User: The target is a phage tail protein from Enterobacteriaceae, possibly one domain of it.
Target sequence: MVTEKELIEFDLLRKVGSRWKYRYSIGAKYLFASSKESAVEQATQAFRKARPSELLTRDERYEKANQEEIRLSDVRWKHLSLDDLYALLNRMNGDKTTLHDASSREFTGNGGRRTSAAVAAQGARDTAIMCGCLERYIVWRRQKTHFSD
Starting binder, the first reference: MSDKEEFKKSVEKYLPGEEAKEAIEFLDELSEEDFEELEDFADELTDLEREMLAEYLKKFPGGVEAAVLILILLLPAGGEEAAEVLKERQQKKN

Backbone model:
Amino acid sequence: MVTEKELIEFDLLRKVGSRWKYRYSIGAKYLFASSKESAVEQATQAFRKARPSELLTRDERYEKANQEEIRLSDVRWKHLSLDDLYALLNRMNGDKTTLHDASSREFTGNGGRRTSAAVAAQGARDTAIMCGCLERYIVWRRQKTHFSD
Amino acid sequence: MSDKEEFKKSVEKYLPGEEAKEAIEFLDELSEEDFEELEDFADELTDLEREMLAEYLKKFPGGVEAAVLILILLLPAGGEEAAEVLKERQQKKN
């Protein structure tokens, strides 16, 4: 019998606060359930229908996401030299710092606290992720250069 | 028990005492709807995206709101990971 922990591990069942979400099959969108018991039942049926090769652990999904993220970064930036990549990162870090300073003021006392944290996080999200992708891509590009030698 | 009240247990567990008190005060000012919006925001991110955003927020000067969001982002992956990021953030607050 599949356990709740296994259903979560294979990304078929998820708790968001007190709310439960499930997938009716691998790859389907998550749906909110009316109860935990309903979510577990539906996720169990999805587990039973899945091929073993379709069931990825959290670590496997993270590694797959890492590989895809590097591939997309390469499409985006392979035409740039390492010097160009560092220059780009420096410019993006400047933008990140400016956004961080504005978000920090919103977070730390400039008003509307109830929604300002989520708004500031959303505003910083894309820049923070792009900076992270570029930093990781630079490391990857440096490693490939070393292997070539 | 509400989502916010349950989350306060995690705040007390993973944030340093004074910052935990500030976080509780911040959470008391949020409606349940506002807190649910934060949960939904975090839930829409992949584990990789959560890690990248948490690393960005780790550099925030001073704000307890950032500490709360870091905990929301990382708690599903494990409290120990969240605690390490929050400890590093505390050490860099100057």
């Amino acid at each position: 019998m599949v356990t709740e922990k296994e259903l979560i591990e294979f990304d078929l069942l998820r708790k968001v606060g007190s709310r439960w979400k499930y997938r009716y099959s691998i790859g389907a969108k998550y749906l909110f359930a009316s109860s935990k018991e309903s979510a577990v039942e539906q996720a169990t049926q999805a587990f039973r229908k899945a091929r073993p090769s379709e069931l990825l652990t959290r670590d496997e999904r993270y590694e797959k996401a890492n590989q895809e993220e590097i591939r997309l970064s390469d499409v985006r930036w392979k035409h740039l030299s390492l010097d160009d990549l560092y220059a780009l990162l420096n410019r993006m870090n400047g933008d990140k710092t400016t956004l961080h300073d504005a978000s920090s003021r919103e977070f730390t006392g400039n008003g509307g606290r109830r929604t300002s944290a989520a708004v500031a996080a959303q505003g910083a999200r894309d820049t923070a992720i792009m900076c992270g992708c570029l930093e990781r891509y630079i490391v990857w590009r440096r490693q490939k250069t070393h292997f070539s030698d | 028990m509400s989502d916010k009240e349950e989350f306060k247990k995690s705040v007390e567990k993973y944030l340093p005492g004074e910052e935990a008190k500030e976080a509780i005060e911040f959470l008391d000012e949020l409606s349940e709807e506002d807190f649910e919006e934060l949960e939904d925001f975090a839930d829409e991110l992949t584990d990789l995206e959560r890690e990248m955003l948490a690393e960005y927020l780790k550099k925030f000067p001073g704000g307890v709101e950032a500490a709360v969001l870091i905990l929301i982002l990382l708690l599903p992956a494990g409290g120990e990971e969240a605690a390490e990021v929050l400890k590093e953030r505390q050490q860099k607050k100057n």
Every structure and outcome discussed here is a computer prediction; no assay stands behind any of them. Would p.Phe60Leu together with p.Glu65Arg be a gain or a loss for binding to the target?

Model: A loss, and a large one by prediction, so the reference stays. In the reference, the binder's Phe60, in a loop, packs against the target's His100 and makes a backbone hydrogen bond to it. Glu65, at helix 5, packs on the target's Phe107 and forms a salt bridge with its Arg113. The variant has no reliable modelled pose, so its new contacts can't be read. Arg65 would probably repel Arg113, but the pair doesn't show which mutation does the harm.

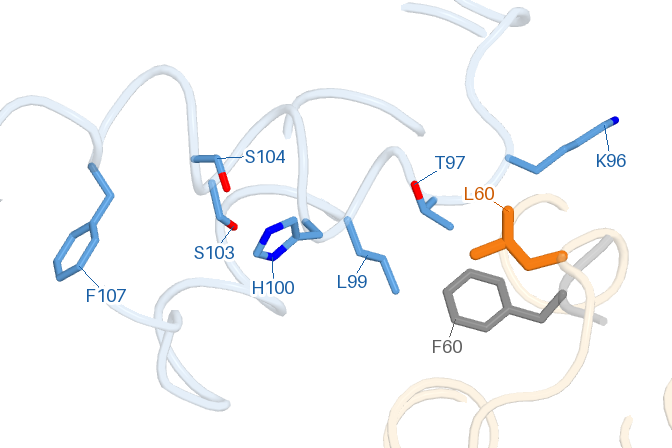
The binder's p.Phe60Leu near the target's Lys96, Leu99, His100 and Phe107, with the old side chain gray, the new one orange and target residues blue. Only one of the repeated predictions is pictured each time, with dashes for its possible hydrogen bonds; the text counts only contacts that most of the models share.

User: Is p.Glu39Gly tolerated without loss of affinity?

Model: No, predicted affinity drops heavily, and the reference is kept. Glu39, on helix 3 of the binder, forms a salt bridge with the target's Arg19. Gly39 has no side chain to replace it and makes no lasting contact. Nearby, the binder's Glu36 no longer packs on Arg19, Asp40 loses its salt bridge to the same residue, and Asp43 leaves the target's Val16. Glycine also tends to loosen a helix, which may be why the neighbours suffer.

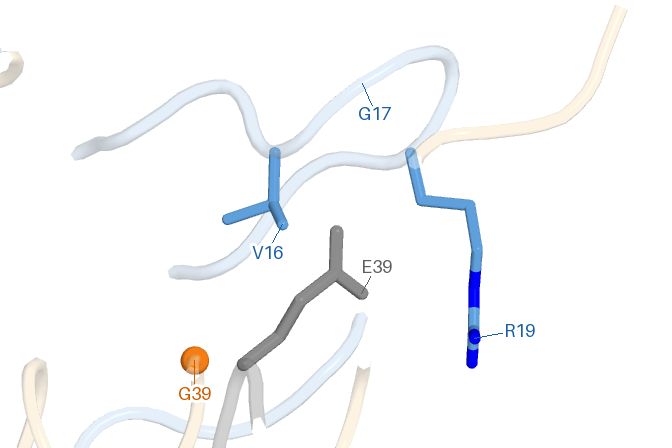
The binder's p.Glu39Gly beside the target's Val16, Gly17 and Arg19.

User: Does the pair p.Glu49Lys and p.Leu53His confer improved recognition of the target?

Model: No, predicted recognition worsens greatly, so the reference is unchanged. Both residues sit on helix 4 of the binder. Glu49 packs on the target's Ile129, while Leu53 only grazes its Arg125 and Ala128. The variant's placement is too uncertain to show what Lys49 and His53 touch. One likely problem is a new positive charge in a region that already holds Arg125, though the two mutations can't be separated.

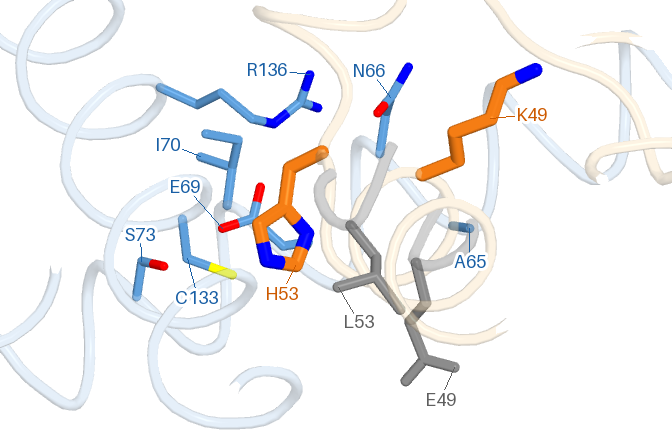
The binder's p.Leu53His and p.Glu49Lys, laid onto the earlier design's pose, near the target's Ala65, Glu69, Cys133 and Arg136.

User: Does p.Leu45Ala reduce the binder's affinity for the target?

Model: Yes, predicted affinity falls by a wide margin, and the reference stands. Leu45, in the loop between helices 3 and 4, packs on the target's Arg125. Ala45 is probably too small to reach it and holds no steady contact. The whole binder also settles differently: its Asp3 gives up the backbone of the target's Ser18 for a salt bridge with Arg19, and Glu36 no longer packs on Arg19.

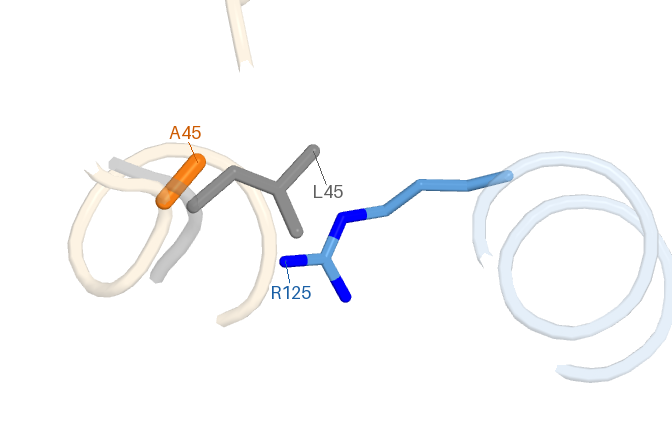
The binder's p.Leu45Ala and the target's Arg125.

User: What happens to affinity for the target when p.Asp43Gln is introduced into the binder?

Model: Predicted affinity falls, clearly though not drastically, so the reference remains. Asp43, on helix 3, forms salt bridges with the target's Arg14 and Lys21, packs on Val16, and makes a backbone hydrogen bond to Arg14. Gln43 keeps that backbone bond, and its side chain bonds to the backbone of the target's Lys15. Both salt bridges go, however. The likely reason for the loss is that a neutral side chain can't balance two positive charges.

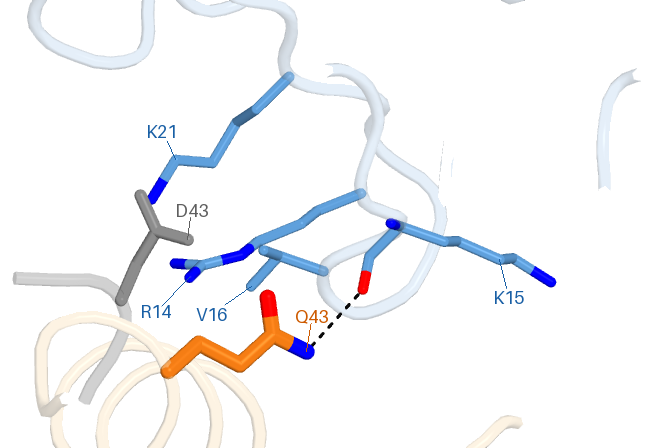
The binder's p.Asp43Gln among the target's Arg14, Lys15, Val16 and Lys21.

User: Would p.Leu30Gln together with p.Phe60Leu be a gain or a loss for binding to the target?

Model: A predicted gain, so this variant becomes the reference, carrying Gln30 and Leu60. Leu30, in a binder loop, packs on the target's Arg114; Gln30 instead hydrogen-bonds to the backbone of Ala117. Phe60 gives up His100, and Leu60 packs on the target's Lys96 and Thr98. The binder's Asp34 also comes to rest on Ser116. A polar side chain plausibly suits an exposed backbone group, but the pair leaves the credit undivided. It does show that Leu60 is compatible with a better design.

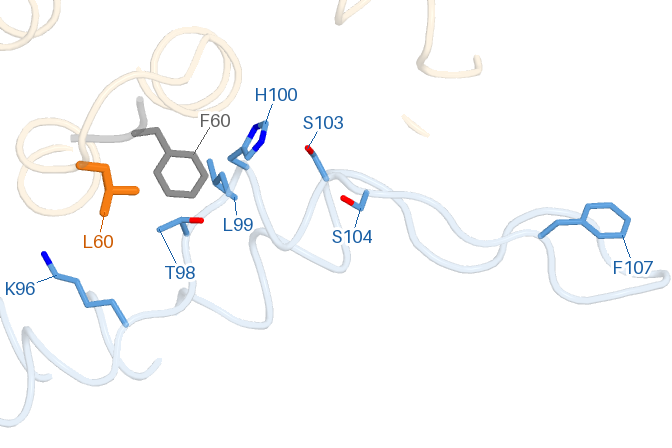
The binder's p.Phe60Leu near the target's Lys96, Thr98, Leu99 and His100.

User: Is p.Glu39Leu tolerated without loss of affinity?

Model: Yes, and predicted affinity even improves, so Leu39 joins the reference. The salt bridge from Glu39 to the target's Arg19 is gone, and Leu39 makes only light contact with Val16 and Gly17. Gln30 also loses its bond to the backbone of Ala117. Contacts alone therefore don't account for the gain. An apolar side chain may simply suit the ground beside Val16, while the binder's Glu36 and Asp40 still engage Arg19.

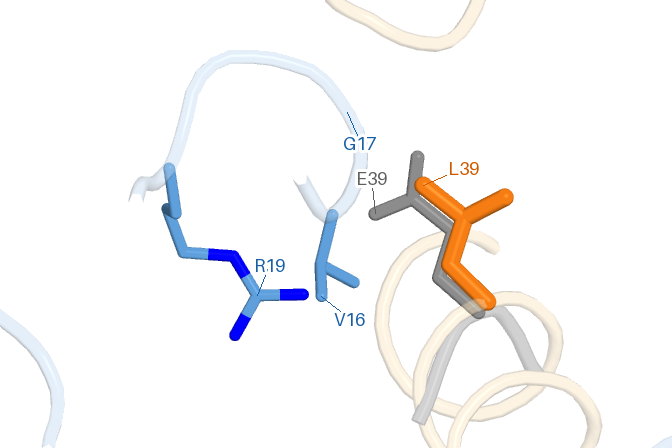
The binder's p.Glu39Leu beside the target's Val16, Gly17 and Arg19.

User: Does p.Asp43Lys confer improved recognition of the target?

Model: No, predicted recognition worsens greatly, and the reference is kept. Asp43 still bridges the target's Arg14 and Lys21 in this reference. Lys43 reverses the charge, so attraction probably turns into repulsion. No trustworthy pose emerges for the variant, which leaves its actual contacts unknown.

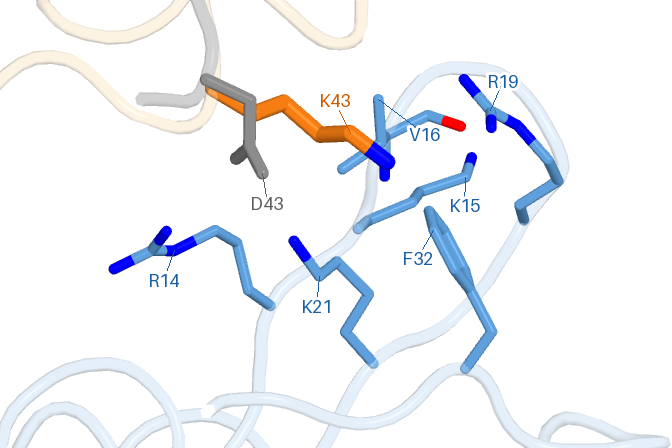
The binder's p.Asp43Lys, laid onto the earlier design's pose, near the target's Arg14, Lys15, Arg19 and Lys21.

User: Does the pair p.Leu48Tyr and p.Tyr56Met reduce the binder's affinity for the target?

Model: Yes, predicted affinity drops sharply, so the reference stays. Both positions are on helix 4. Leu48 packs on the target's Tyr62, Ala65 and Glu69; Tyr48 keeps all three, adds Asn66 and hydrogen-bonds to Glu69. Tyr56 packs on the target's Ala102, Ala128 and Cys131, whereas Met56 keeps only Ala128. The binder shifts as well, and its Asp47 trades Arg58 for Arg61. Losing the aromatic ring at 56 may matter, but the pair can't prove it.

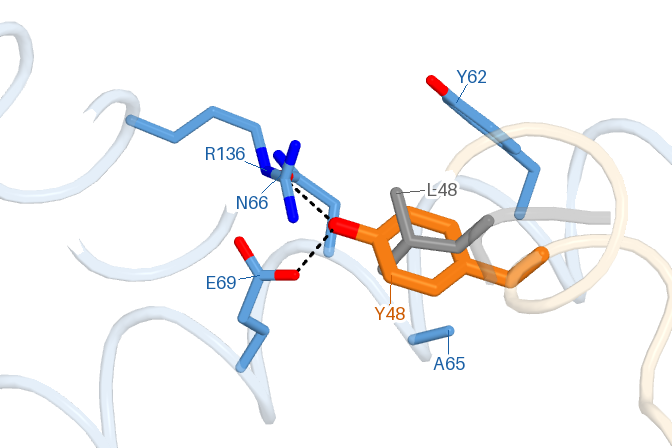
The binder's p.Leu48Tyr near the target's Tyr62, Ala65, Asn66 and Glu69.

User: What happens to affinity for the target when p.Leu38Tyr and p.Leu39Asn are introduced into the binder?

Model: Predicted affinity falls far, leaving the reference in place. Leu38, on helix 3, packs on the target's Ala117 and Ala118; Tyr38 keeps only Ala117. Asn39 packs on Val16, where Leu39 made a lighter touch. Meanwhile the binder's Glu36 comes off Arg19, Asp43 off Val16 and Asp47 off Tyr62. A bulkier ring at 38 and a polar group against Val16 are both plausible faults, and neither is isolated.

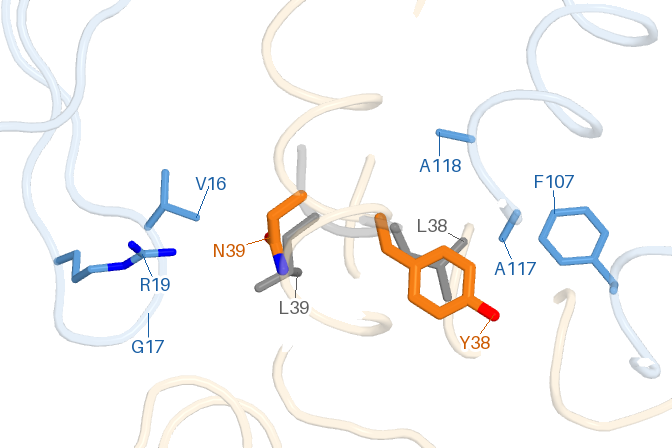
The binder's p.Leu38Tyr and p.Leu39Asn near the target's Val16, Arg19, Ala117 and Ala118.

User: Would p.Met52Ile be a gain or a loss for binding to the target?

Model: A predicted loss, plain rather than large, so the reference holds. Met52, on helix 4, packs on the target's Gly132, Cys133 and Arg136. Ile52 keeps Gly132 and Arg136 and picks up Ile129, but misses Cys133. Both side chains are apolar, so the likely difference is shape: isoleucine is shorter and branched. The binder's Asp47 also stops packing on the target's Tyr62.

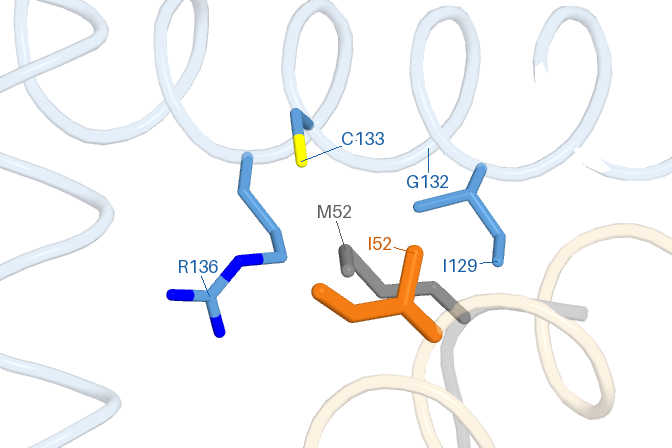
The binder's p.Met52Ile among the target's Ile129, Gly132, Cys133 and Arg136.

User: Is the combination of p.Leu39Val and p.Glu65Tyr tolerated without loss of affinity?

Model: No, a large drop in affinity is predicted, and the reference is unchanged. Val39 packs on the target's Val16. In this reference Glu65 hydrogen-bonds to the target's His100 and packs on it and Ala117; Tyr65 drops His100, keeps Ala117, and bonds to the backbones of Ala117 and Ala121. Those local contacts look respectable, so they don't explain the result. The binder does sit differently, with Asp43 off Val16 and Asp47 off Tyr62. Blame can't be split between the mutations.

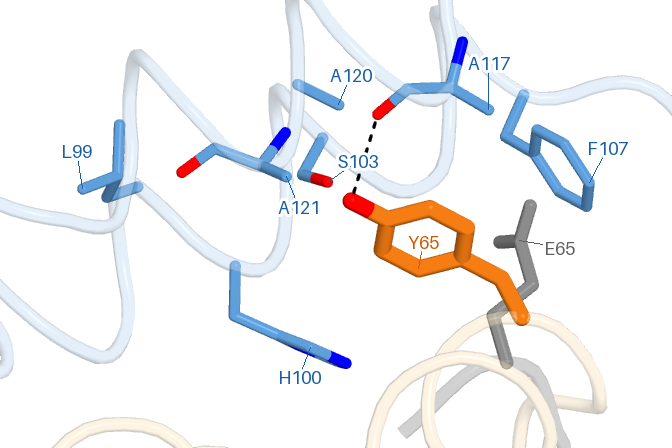
The binder's p.Glu65Tyr near the target's His100, Phe107, Ala117 and Ala121.

User: Does p.Asp43Arg confer improved recognition of the target?

Model: No, recognition is predicted to be much worse, so the reference stays. Arg43 keeps no steady contact with the target, and both salt bridges, to Arg14 and Lys21, disappear. Like charges probably push it away. The binder's Asp47 now pairs with Arg14, but Asp3 loses its hold on the target's Gly17 and its hydrogen bonds to Ser18.

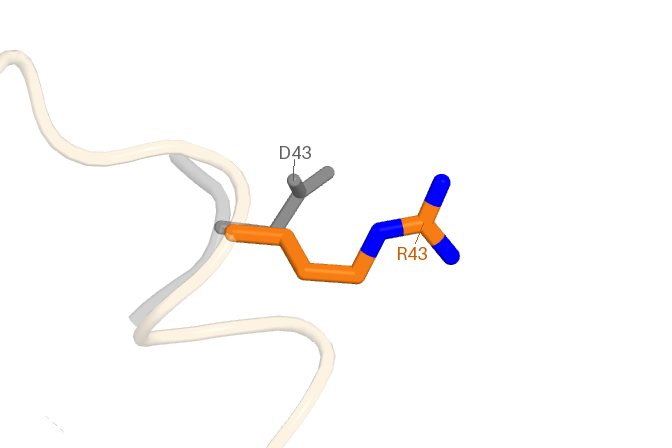
The binder's p.Asp43Arg, with the old binder laid onto the new pose; no target residue is close enough to be drawn.

User: Does p.Glu65Pro reduce the binder's affinity for the target?

Model: Yes, predicted affinity decreases, by a clear but not extreme amount, and the reference is retained. Pro65 makes no steady contact, so the hydrogen bond to the target's His100 and the packing on His100 and Ala117 are lost. Proline has no charged or polar side chain to offer His100, which probably contributes.

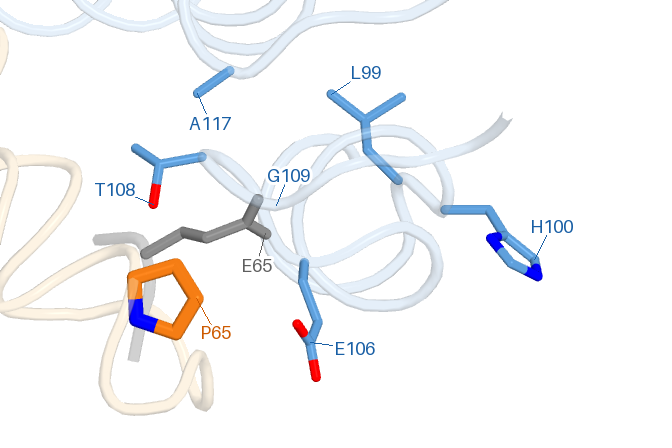
The binder's p.Glu65Pro near the target's Leu99, His100 and Ala117.

User: What happens to affinity for the target when p.Phe41Leu and p.Leu60Gln are introduced into the binder?

Model: Predicted affinity falls steeply, so the reference keeps Phe41 and Leu60. Phe41, on helix 3, packs on the target's Ala121, Gln122 and Arg125; Leu41 no longer reaches Arg125. Leu60 packs on Lys96 and Thr97, while Gln60 merely brushes Lys96 and His100. The binder's Glu44 gains a salt bridge with Arg125 as Glu49 loses one. A smaller side chain at 41 and a more polar one at 60 probably both cost packing, in shares unknown.

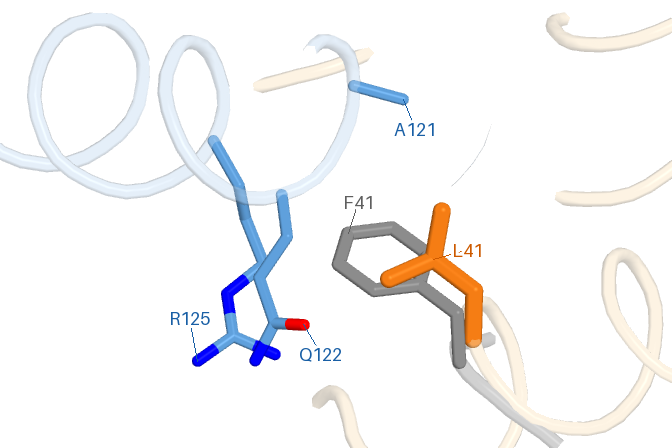
The binder's p.Phe41Leu beside the target's Ala121, Gln122 and Arg125.

User: Would p.Tyr56Ala be a gain or a loss for binding to the target?

Model: A loss, predicted to be large, and the reference is kept. Tyr56 packs on the target's Ala102, Ala128 and Cys131. Alanine removes the whole ring, probably leaving that surface uncovered. The model finds no dependable pose, so the variant's contacts stay unknown. This mutation stands alone, which makes the case for Tyr56 firmer than the earlier pair did.

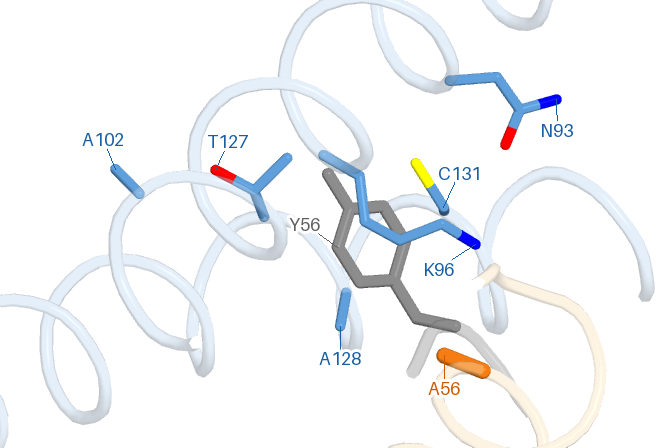
The binder's p.Tyr56Ala near the target's Lys96, Ala102, Ala128 and Cys131.

User: Is p.Phe26Met tolerated without loss of affinity?

Model: No, some affinity is predicted to be lost, a plain step down, so the reference stands. Phe26, on helix 2, only skims the target's Ala117, and Met26 has no steady contact at all. So slight a change at the interface doesn't really explain the result.

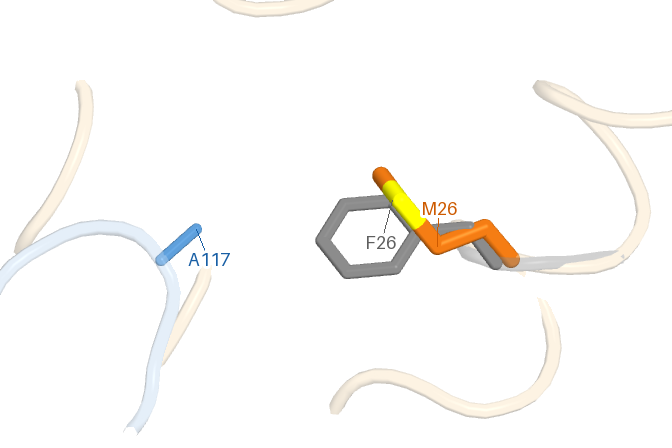
The binder's p.Phe26Met and the target's Ala117.

User: Does p.Asp3Leu confer improved recognition of the target?

Model: No, predicted recognition worsens greatly, and the reference is unchanged. Asp3, on helix 1, packs on the target's Gly17 and Ser18 and hydrogen-bonds to Ser18, backbone included. Leu3 turns to Arg19 and Phe32 instead. The binder's Glu6 takes over the bonds to Ser18, yet Glu36 stops packing on Arg19, and Asp40 swaps Arg19 for Lys21. An apolar side chain can't make Asp3's polar contacts, and the disturbance around Arg19 may add to the cost.

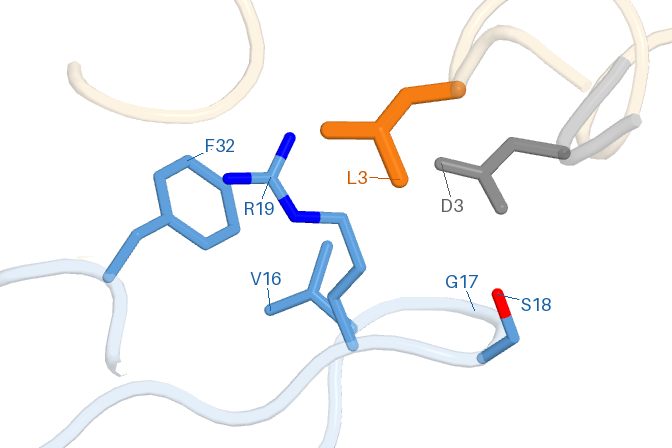
The binder's p.Asp3Leu near the target's Gly17, Ser18, Arg19 and Phe32.

User: Which design ends up best, and what does this target want from a binder?

Model: The best is the reference carrying p.Leu30Gln, p.Phe60Leu and p.Glu39Leu, predicted to be far better than the start.
Final binder: MSDKEEFKKSVEKYLPGEEAKEAIEFLDEQSEEDFEELLDFADELTDLEREMLAEYLKKLPGGVEAAVLILILLLPAGGEEAAEVLKERQQKKN

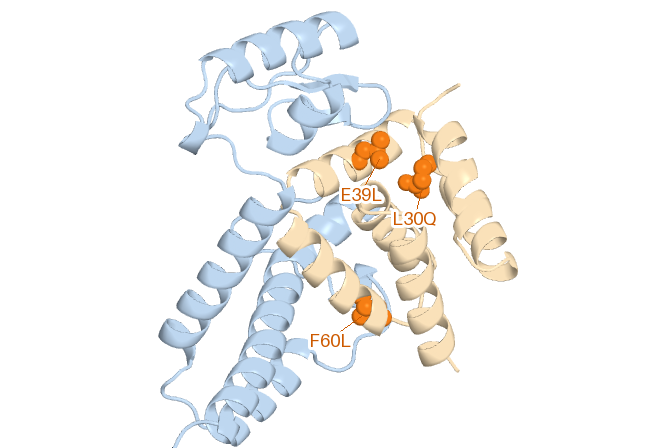
The whole final complex, target pale blue and binder pale orange, with the side chains that differ from the start as orange spheres.

The predictions favor acids facing the target's basic strands. Asp43 is the clearest case: neutral Gln is worse, and positive Lys and Arg are far worse. Asp3 suits Ser18, where Leu does badly. Glu36 and Asp40 meet Arg19, and Asp47 meets Arg58, but none of these three was itself varied.

Against the target's helices, the predictions favor well-sized apolar and aromatic side chains: Tyr56 rather than Ala, Leu45 rather than Ala, and Met52 rather than Ile. Phe41 and Leu48 also pack there, though their replacements were tried only in pairs. Phe26 is better kept than changed to Met, for reasons the contacts leave open.

At 39, Leu beats Glu, and Gly is poor; Asn and Val failed only alongside other mutations. At 65, Glu is favored over Pro, while Arg and Tyr remain suspect from pairs. Leu60 belongs to a winning pair and Gln60 to a losing one, so an apolar residue there is a reasonable but unproven choice, as is Gln30.

What to avoid, then, is positive charge facing Arg14 and Lys21, side chains cut short where they cover the target's helices, and glycine at 39. Fresh local contacts are no guarantee either: several variants gain some and are still predicted to bind less well.